The target is the biotin carboxyl carrier protein of acetyl-CoA carboxylase from Bacillota: MDLDAIIRLMERAEQSAFSKIEVQQGDLRILLERGAVVVAAPVAAPQQQSKPAETTQPDDKDAVRSPISGVFYLAKEPSAAPFVQVGSKVSKGDTLCIIEAMKTMNEIRAPRNGVITAILATDAATLTAGDPLFLLSEGN

The starting design is a 63-residue minibinder: GPPPPPGYLSQADVDRIIREIDKPERILKKYRKPPGVYEFYSQVGDIPIYFLYESPEARRKNQ

Structure prediction before any mutation:
């Protein structure tokens, strides 16, 4: 294990907004958790130079959005395992979540094969039509 | 060459992981999500990376 490499990763994680970052490689699991960070004040934006050449719009086509307003659930019932979690491989048609509206449970299904790279809604929270629920990228 | 042995994280791997941290930070800014807890996944080669974001308000409520 290269100590300098780990220190570099810890420093970047400290600058990030995340409370926990986990990296897994084989049997190695590195878990970076921080206490409270911040502060009121780091408006020091990272000084990333904009790249003129590439417009990396995070792919809006990757977002799976709710067609209706309602309550978001990741599982069929409170004690069940979630339909998906980040990192899940899904196939077109797989159920990703349920939106409860007007006492009706509406399944939201994957529009294509891919990998769930983000879950953008909170279980049991109210959401509005058009709200993004997942990011789904094409994995292999 | 053969794949790197499991359980080893090289300086080059760390360089790539550091670049991958930027992606979910941009997603958080783009979608302007309300206070809450959000999870993200990325992958560098065969190295999965999981991210947890807890807004300050969510962290306080859980204490």
């Amino acid at each position: 294990m290269d100590l300098d490499a780990i220190i570099r990763l810890m420093e970047r994680a400290e600058q990030s907004a995340f409370s926990k970052i986990e990296v897994q490689q084989g049997d190695l699991r590195i878990l970076l958790e921080r206490g409270a960070v911040v502060v009121a004040a780091p408006v020091a934006a990272p000084q990333q130079q904009s790249k003129p050449a590439e417009t990396t719009q995070p792919d809006d086509k990757d977002a799976v959005r709710s067609p209706i307003s309602g309550v978001f659930y990741l599982a069929k019932e409170p004690s069940a395992a979630p339909f998906v979690q980040v990192g899940s491989k899904v196939s077109k048609g797989d159920t990703l979540c349920i939106i409860e509206a007007m006492k009706t449970m509406n399944e939201i299904r994957a529009p294509r094969n891919g990998v769930i790279t983000a879950i953008l809604a909170t279980d049991a929270a109210t959401l509005t039509a058009g709200d993004p629920l997942f990011l789904l990228s094409e994995g292999n | 060459g053969p794949p790197p042995p499991p359980g080893y994280l090289s300086q080059a791997d760390v360089d790539r992981i550091i670049r991958e941290i930027d992606k979910p930070e941009r997603i958080l800014k783009k979608y302007r999500k309300p206070p809450g807890v959000y999870e993200f996944y990325s992958q560098v080669g065969d190295i999965p990376i999981y991210f947890l974001y807890e807004s300050p308000e969510a962290r306080r409520k859980n204490q």

The binder's first helix lies against the target's N-terminal helix, forming salt bridges with target R8 and R12. One binder strand pairs with the target backbone from S19 to Q24, another pairs at target T117 and I119, and several binder side chains gather around target F18. Every structure and binding effect described here is computed, not measured.

Each trial mutates the parent sequence, meaning the best binder so far.

Trial 1 combines L9→Y and F40→Y. Binder L9 makes a backbone hydrogen bond to target Q25, while F40 rests against target F18, A118 and L120. When both mutations enter the parent sequence, predicted binding weakens. The variant cannot be placed reliably on the target, so contacts offer no explanation, and the pair is dropped.

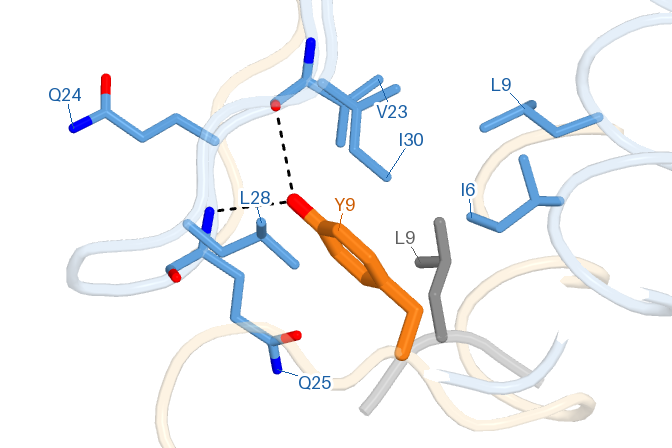
L9→Y near target V23, Q25, L28 and I30, with the old side chain gray, the new one orange and target residues blue. Only one of the repeated predictions is pictured each time, with dashes for its possible hydrogen bonds; the discussion ignores those that don't recur across predictions.

Trial 2 makes D22→W, replacing a helix residue that forms a salt bridge with target R12. With this mutation, the binder's modelled hold loosens, and D22 stays. The new pose is uncertain, but removing a negative charge beside arginine is a plausible cost.

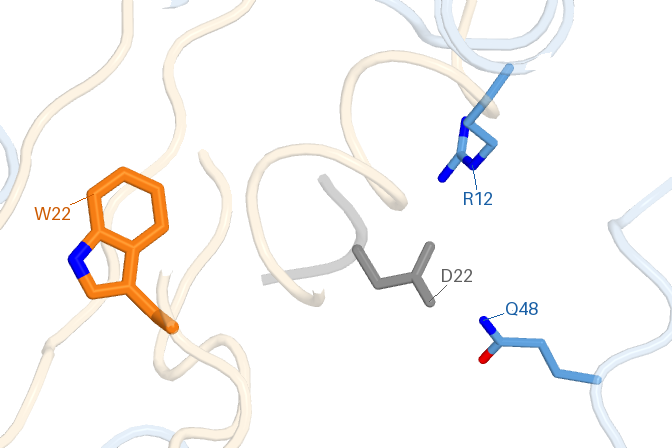
D22→W overlaid on the parent's pose, near target R12 and Q48.

Trial 3 changes the second strand with P48→E and F51→Y. Binder P48 touches target Q24 and pairs with its backbone, and F51 sits against target F18 and I21. For this pair, predicted binding is much higher, and the variant becomes the parent sequence.

E48 keeps the backbone pairing, and Y51 keeps both neighbours. Binder D46 and E54 gain hydrogen bonds to target Q25 and S19 respectively, while binder Y8 and L9 lose theirs to Q25. Proline has no backbone NH and fits poorly in most strands, so its removal may help, though either mutation could be responsible.

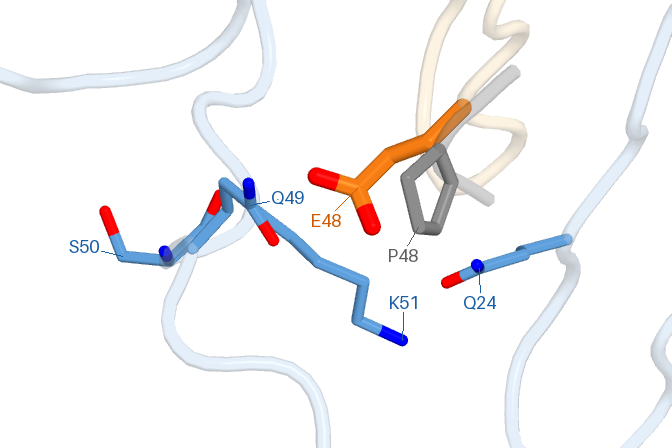
P48→E beside target Q24, Q49, S50 and K51.

Trial 4 tests L52→F, where leucine pairs with the backbone of target S19 and K20 and leans on K20. If the binder acquires this mutation, the complex is expected to be about as stable as before, so the parent sequence stands. Phenylalanine makes the same contacts, which suggests that the backbone pairing accommodates either hydrophobic side chain.

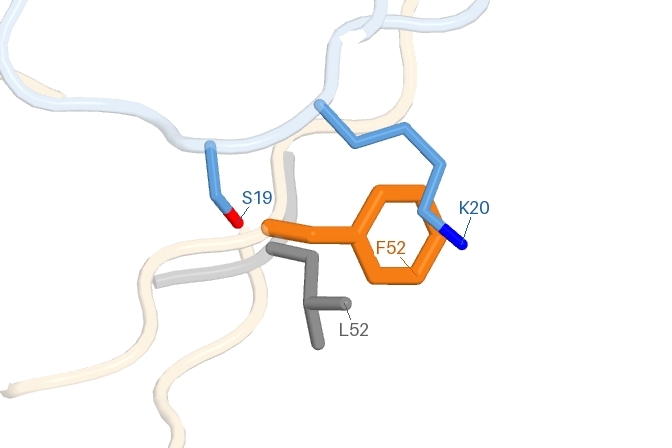
L52→F beside target S19 and K20.

Trial 5 pairs G36→K with Y51→F. Binder G36, in a loop, only grazes target T122, and Y51 contacts target F18 and I21. In the prediction, this variant looks like a worse binder than the parent sequence, and it is set aside. K36 gains packing and a backbone hydrogen bond with target T122, and F51 keeps its neighbours, but binder Y50 loses touch with target Q24. The tyrosine hydroxyl or the glycine's flexibility may matter, but this trial cannot separate them.

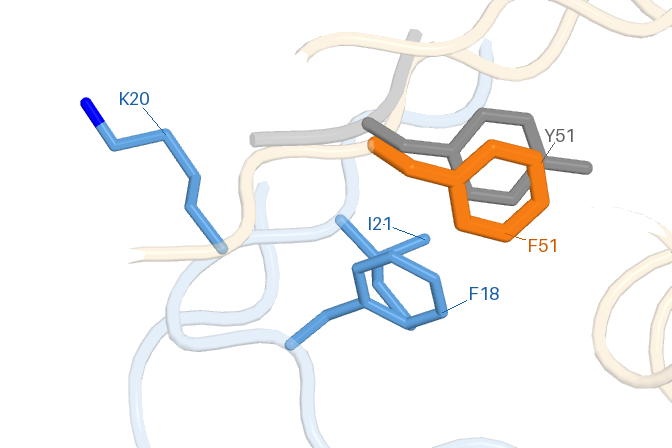
Y51→F near target F18, K20 and I21.

Trial 6 brings Y31→F, Y38→S and R59→K. Binder Y31, on the first helix, touches target L120 and P132, and Y38, on the first strand, touches target L120 and A121. R59, on the second helix, lies near the similarly charged target R34. Per the model, the trio probably lowers affinity sharply, and none is kept. No dependable pose emerges, though stripping an aromatic ring from beside target L120 is one possible cause.

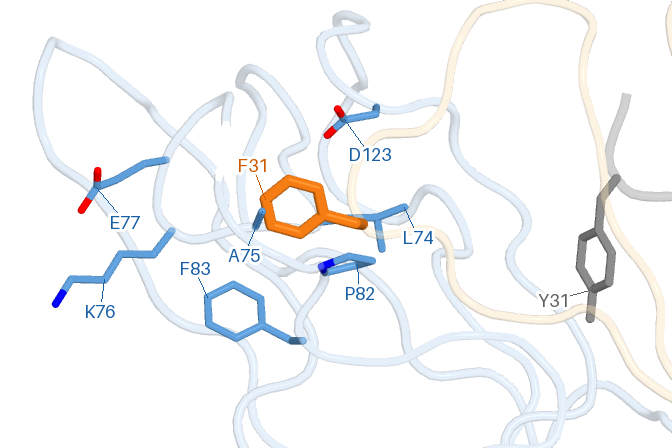
Y31→F overlaid on the parent's pose, with target residues including L74, P82, F83 and D123.

Trial 7 makes Y31→H, L52→E and Y53→L. Binder Y31 contacts target L120 and P132, L52 runs along target S19 and K20, and Y53 covers target A17 and F18. When these are introduced, computed binding is greatly weakened, and the parent sequence stays. The pose is unresolved, but reducing hydrophobic surface at three contact points could account for the loss.

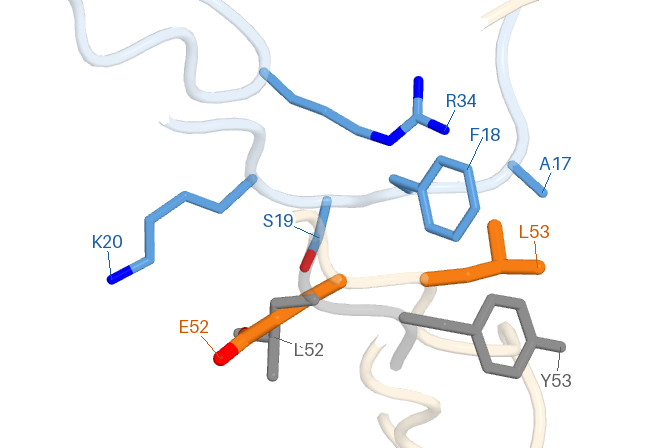
L52→E and Y53→L overlaid on the parent's pose, near target A17, F18, S19, K20 and R34.

Trial 8 combines Q11→F and I47→V. On the first helix, Q11 touches target A5 and hydrogen-bonds to target R8, while on the second strand I47 meets target Q25. With these mutations, the predicted hold loosens markedly, and both are discarded. There is no trustworthy pose to inspect. A phenylalanine side chain cannot replace glutamine's hydrogen bond, which may contribute.

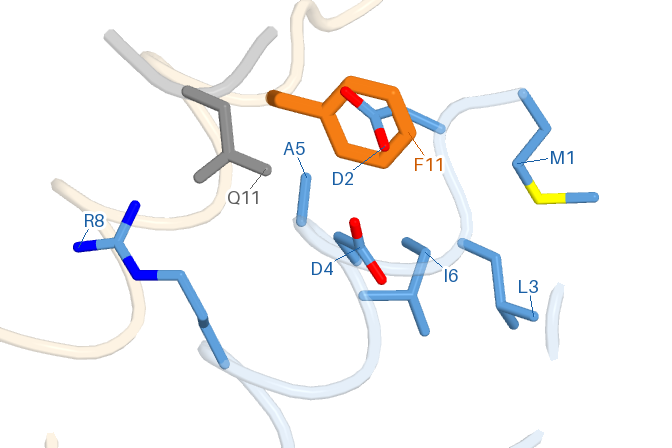
Q11→F overlaid on the parent's pose, near target residues including D2, A5 and R8.

Trial 9 introduces Q11→L, Y41→P and L52→A. Binder Q11 contacts target A5 and R8, and L52 contacts target S19 and K20. Y41, on the first strand, nestles among target V86, G87, V115 and T117 and pairs with the T117 backbone. For this set, modelled binding is far lower, and nothing carries forward. The placement is uncertain, but proline is a natural suspect, since it removes both an aromatic ring and a backbone NH.

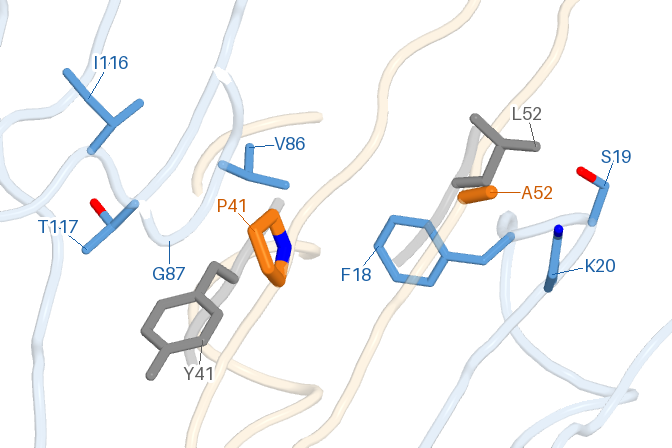
Y41→P and L52→A overlaid on the parent's pose, near target residues including S19, K20, V86 and T117.

Trial 10 tests P3→N, P24→A and L52→F. Binder P3 is a loop residue with no lasting target contact, P24 touches target F18 from the first helix, and L52 lies along target S19 and K20. Assuming the binder acquires all three, the complex is predicted to be more stable, and this becomes the parent sequence.

The mutated positions keep their contact patterns, while binder D13 gains a hydrogen bond to target Q25 and binder I21 loses contact with target F18. Since L52→F alone changes little, alanine may be helping by relieving a proline's strain on the helix, although no variant isolates it.

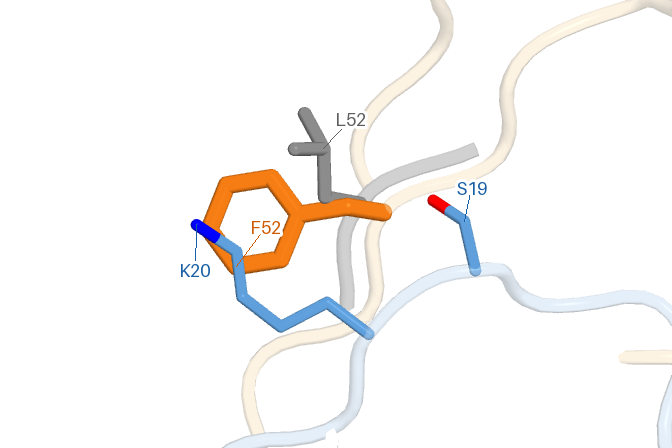
L52→F with target S19 and K20.

Trial 11 makes L9→Y, D22→A and E39→Y. Binder L9 contacts target Q25 and I30, D22 has its salt bridge with target R12, and E39 touches target V86 while pairing with target I119. The variant looks like a worse binder in the model and is not kept. Y9 reaches target V23 and L28, and Y39 adds packing against target I119, but A22 hardly reaches the arginine. As in trial 2, the missing salt bridge may be the cost, though L9→Y also features in both this setback and trial 1.

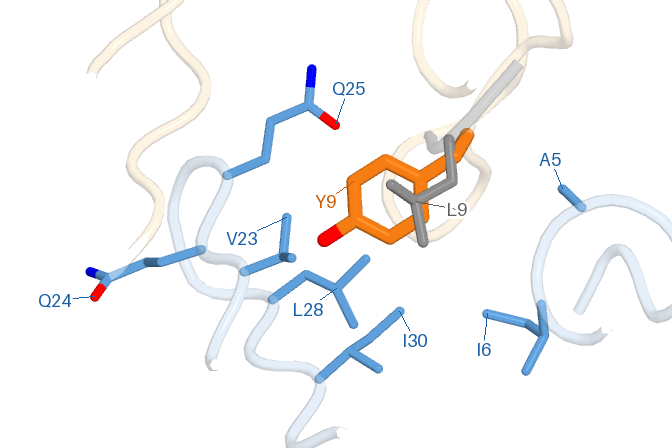
L9→Y among target residues including V23, Q25, L28 and I30.

Trial 12 makes P35→D at a loop position that just brushes target T122. Per the model, this probably boosts affinity, and it joins the parent sequence. D35 has no persistent target contact, and a hydrogen bond to target S19 shifts from binder F52 to binder E54. The gain belongs to this one mutation, but the contacts do not explain it.

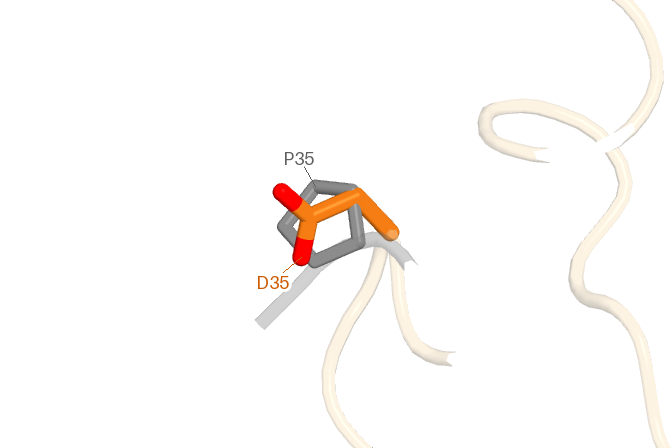
P35→D, with no target residue close enough to draw.

Trial 13 tests R59→K alone, with the arginine now hydrogen-bonded to target S19. When lysine is introduced, predicted binding is essentially unchanged, and R59 stays. K59 makes no steady contact, while binder Q11 picks up target D2. The arginine's hydrogen bond seems dispensable.

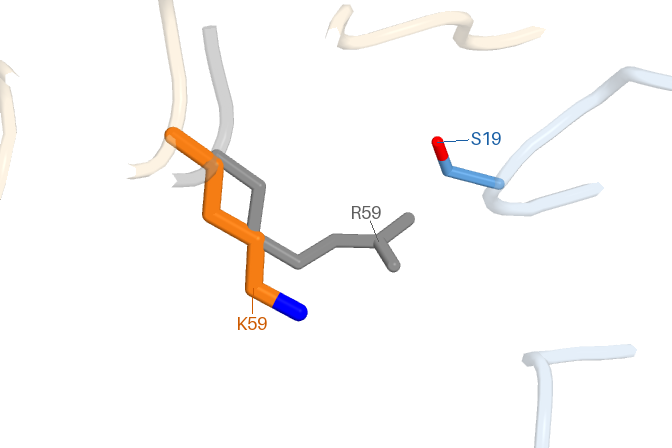
R59→K near target S19.

Trial 14 pairs F40→Y with I47→S. Binder F40 sits among target F18, A118 and L120, and I47 leans on target Q25. With both, the computed hold loosens greatly, and the parent sequence stands. Y40 keeps its neighbours, and S47 hydrogen-bonds to target Q25 as binder D46 loses its own bond there. Hydroxyl groups may be poor substitutes for plain hydrophobic packing. That fits trial 1 too, but neither mutation is tested alone.

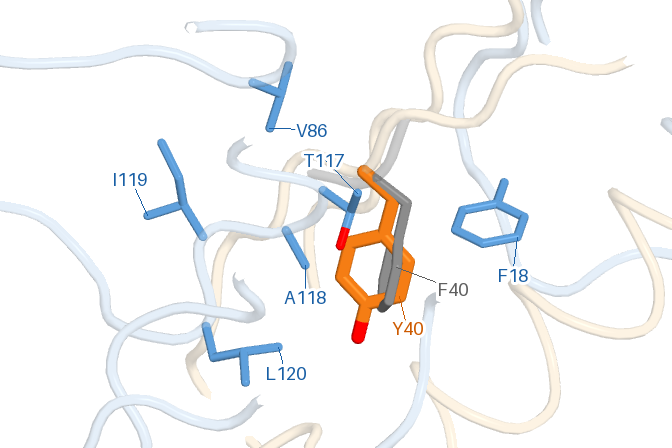
F40→Y among target residues including F18, A118 and L120.

Trial 15 makes E48→P and Y51→F. Binder E48 pairs with target Q24, and Y51 rests on target F18 and I21. For this reversal of trial 3, predicted binding is much lower, so E48 and Y51 remain. The restored residues keep those contacts, but binder D46 lets go of target Q25. This mirrors trial 3 and suggests that the pair influences how the adjoining loop sits.

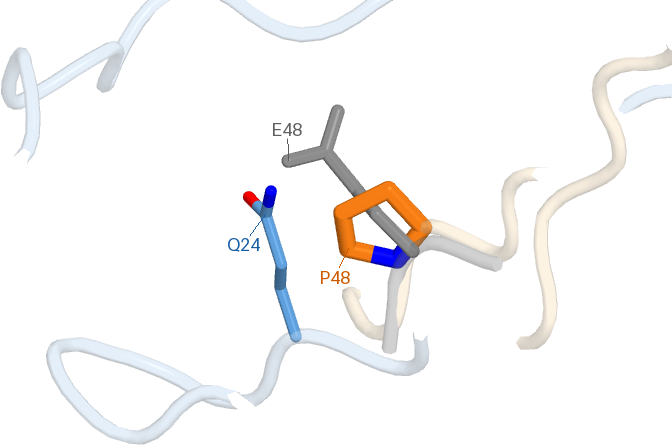
E48→P beside target Q24.

Trial 16 combines E48→F and Y50→W. Binder E48 pairs with target Q24, while Y50 pairs with target E22 and touches target Q24 and V86. If the binder acquires both, the complex is expected to be more stable, and both are kept.

The backbone pairings survive, and W50 now lies against target E22 and Q24, leaving V86. Binder E20 and I27 also gain contacts with target Q57 and D59 respectively. Tryptophan's broad ring may cover the target strand better, though the credit cannot be divided. Position 48 apparently does not require a negative charge.

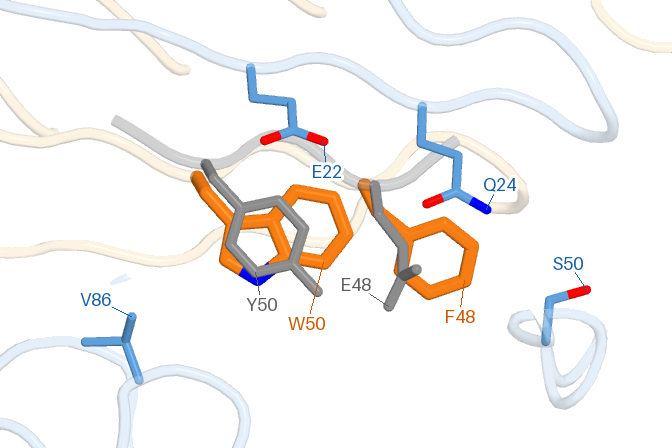
Y50→W and E48→F near target E22, Q24, S50 and V86.

That variant is the best overall and is predicted to bind far better than the start, with a confidently modelled interface. It carries P3→N, P24→A, P35→D, P48→F, Y50→W, F51→Y and L52→F.

Its sequence is: GPNPPPGYLSQADVDRIIREIDKAERILKKYRKPDGVYEFYSQVGDIFIWYFYESPEARRKNQ

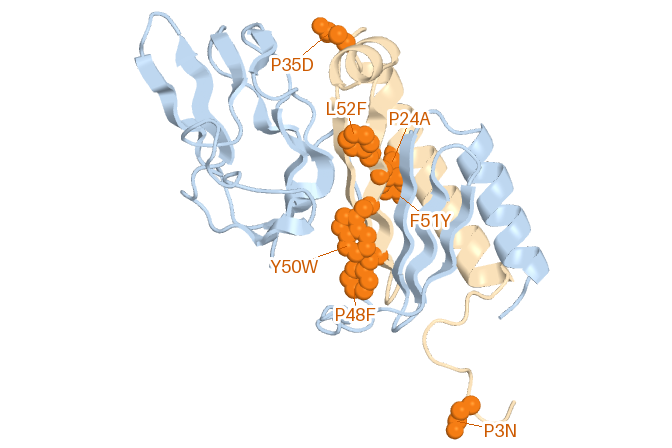
The final complex, with the target pale blue, the binder pale orange and side chains that differ from the start as orange spheres.

For this target, the predictions favor two well-paired strands: binder positions 48, 50 and 52 along target S19 to Q24, and positions 39 and 41 against target I119 and T117. They favor aromatic side chains on those strands, with binder F40 and Y51 around target F18, Y38 on target L120, Y41 by target V86, and W50 over target E22 and Q24. Position 52 accepts leucine or phenylalanine. On the first helix, the favored design combines a hydrophobic face, including Y31, with polar partners for the arginines: binder Q11 and D15 for target R8, and binder D22 and E25 for target R12.

The predictions argue against losing the acid at binder position 22. On evidence from combined mutations, they also disfavor proline at 41 or 48, hydrophobic replacements for Q11, and smaller or more polar residues at 38, 40, 47, 52 and 53. They favor aspartate over proline at loop position 35, even though it makes no steady contact with the target.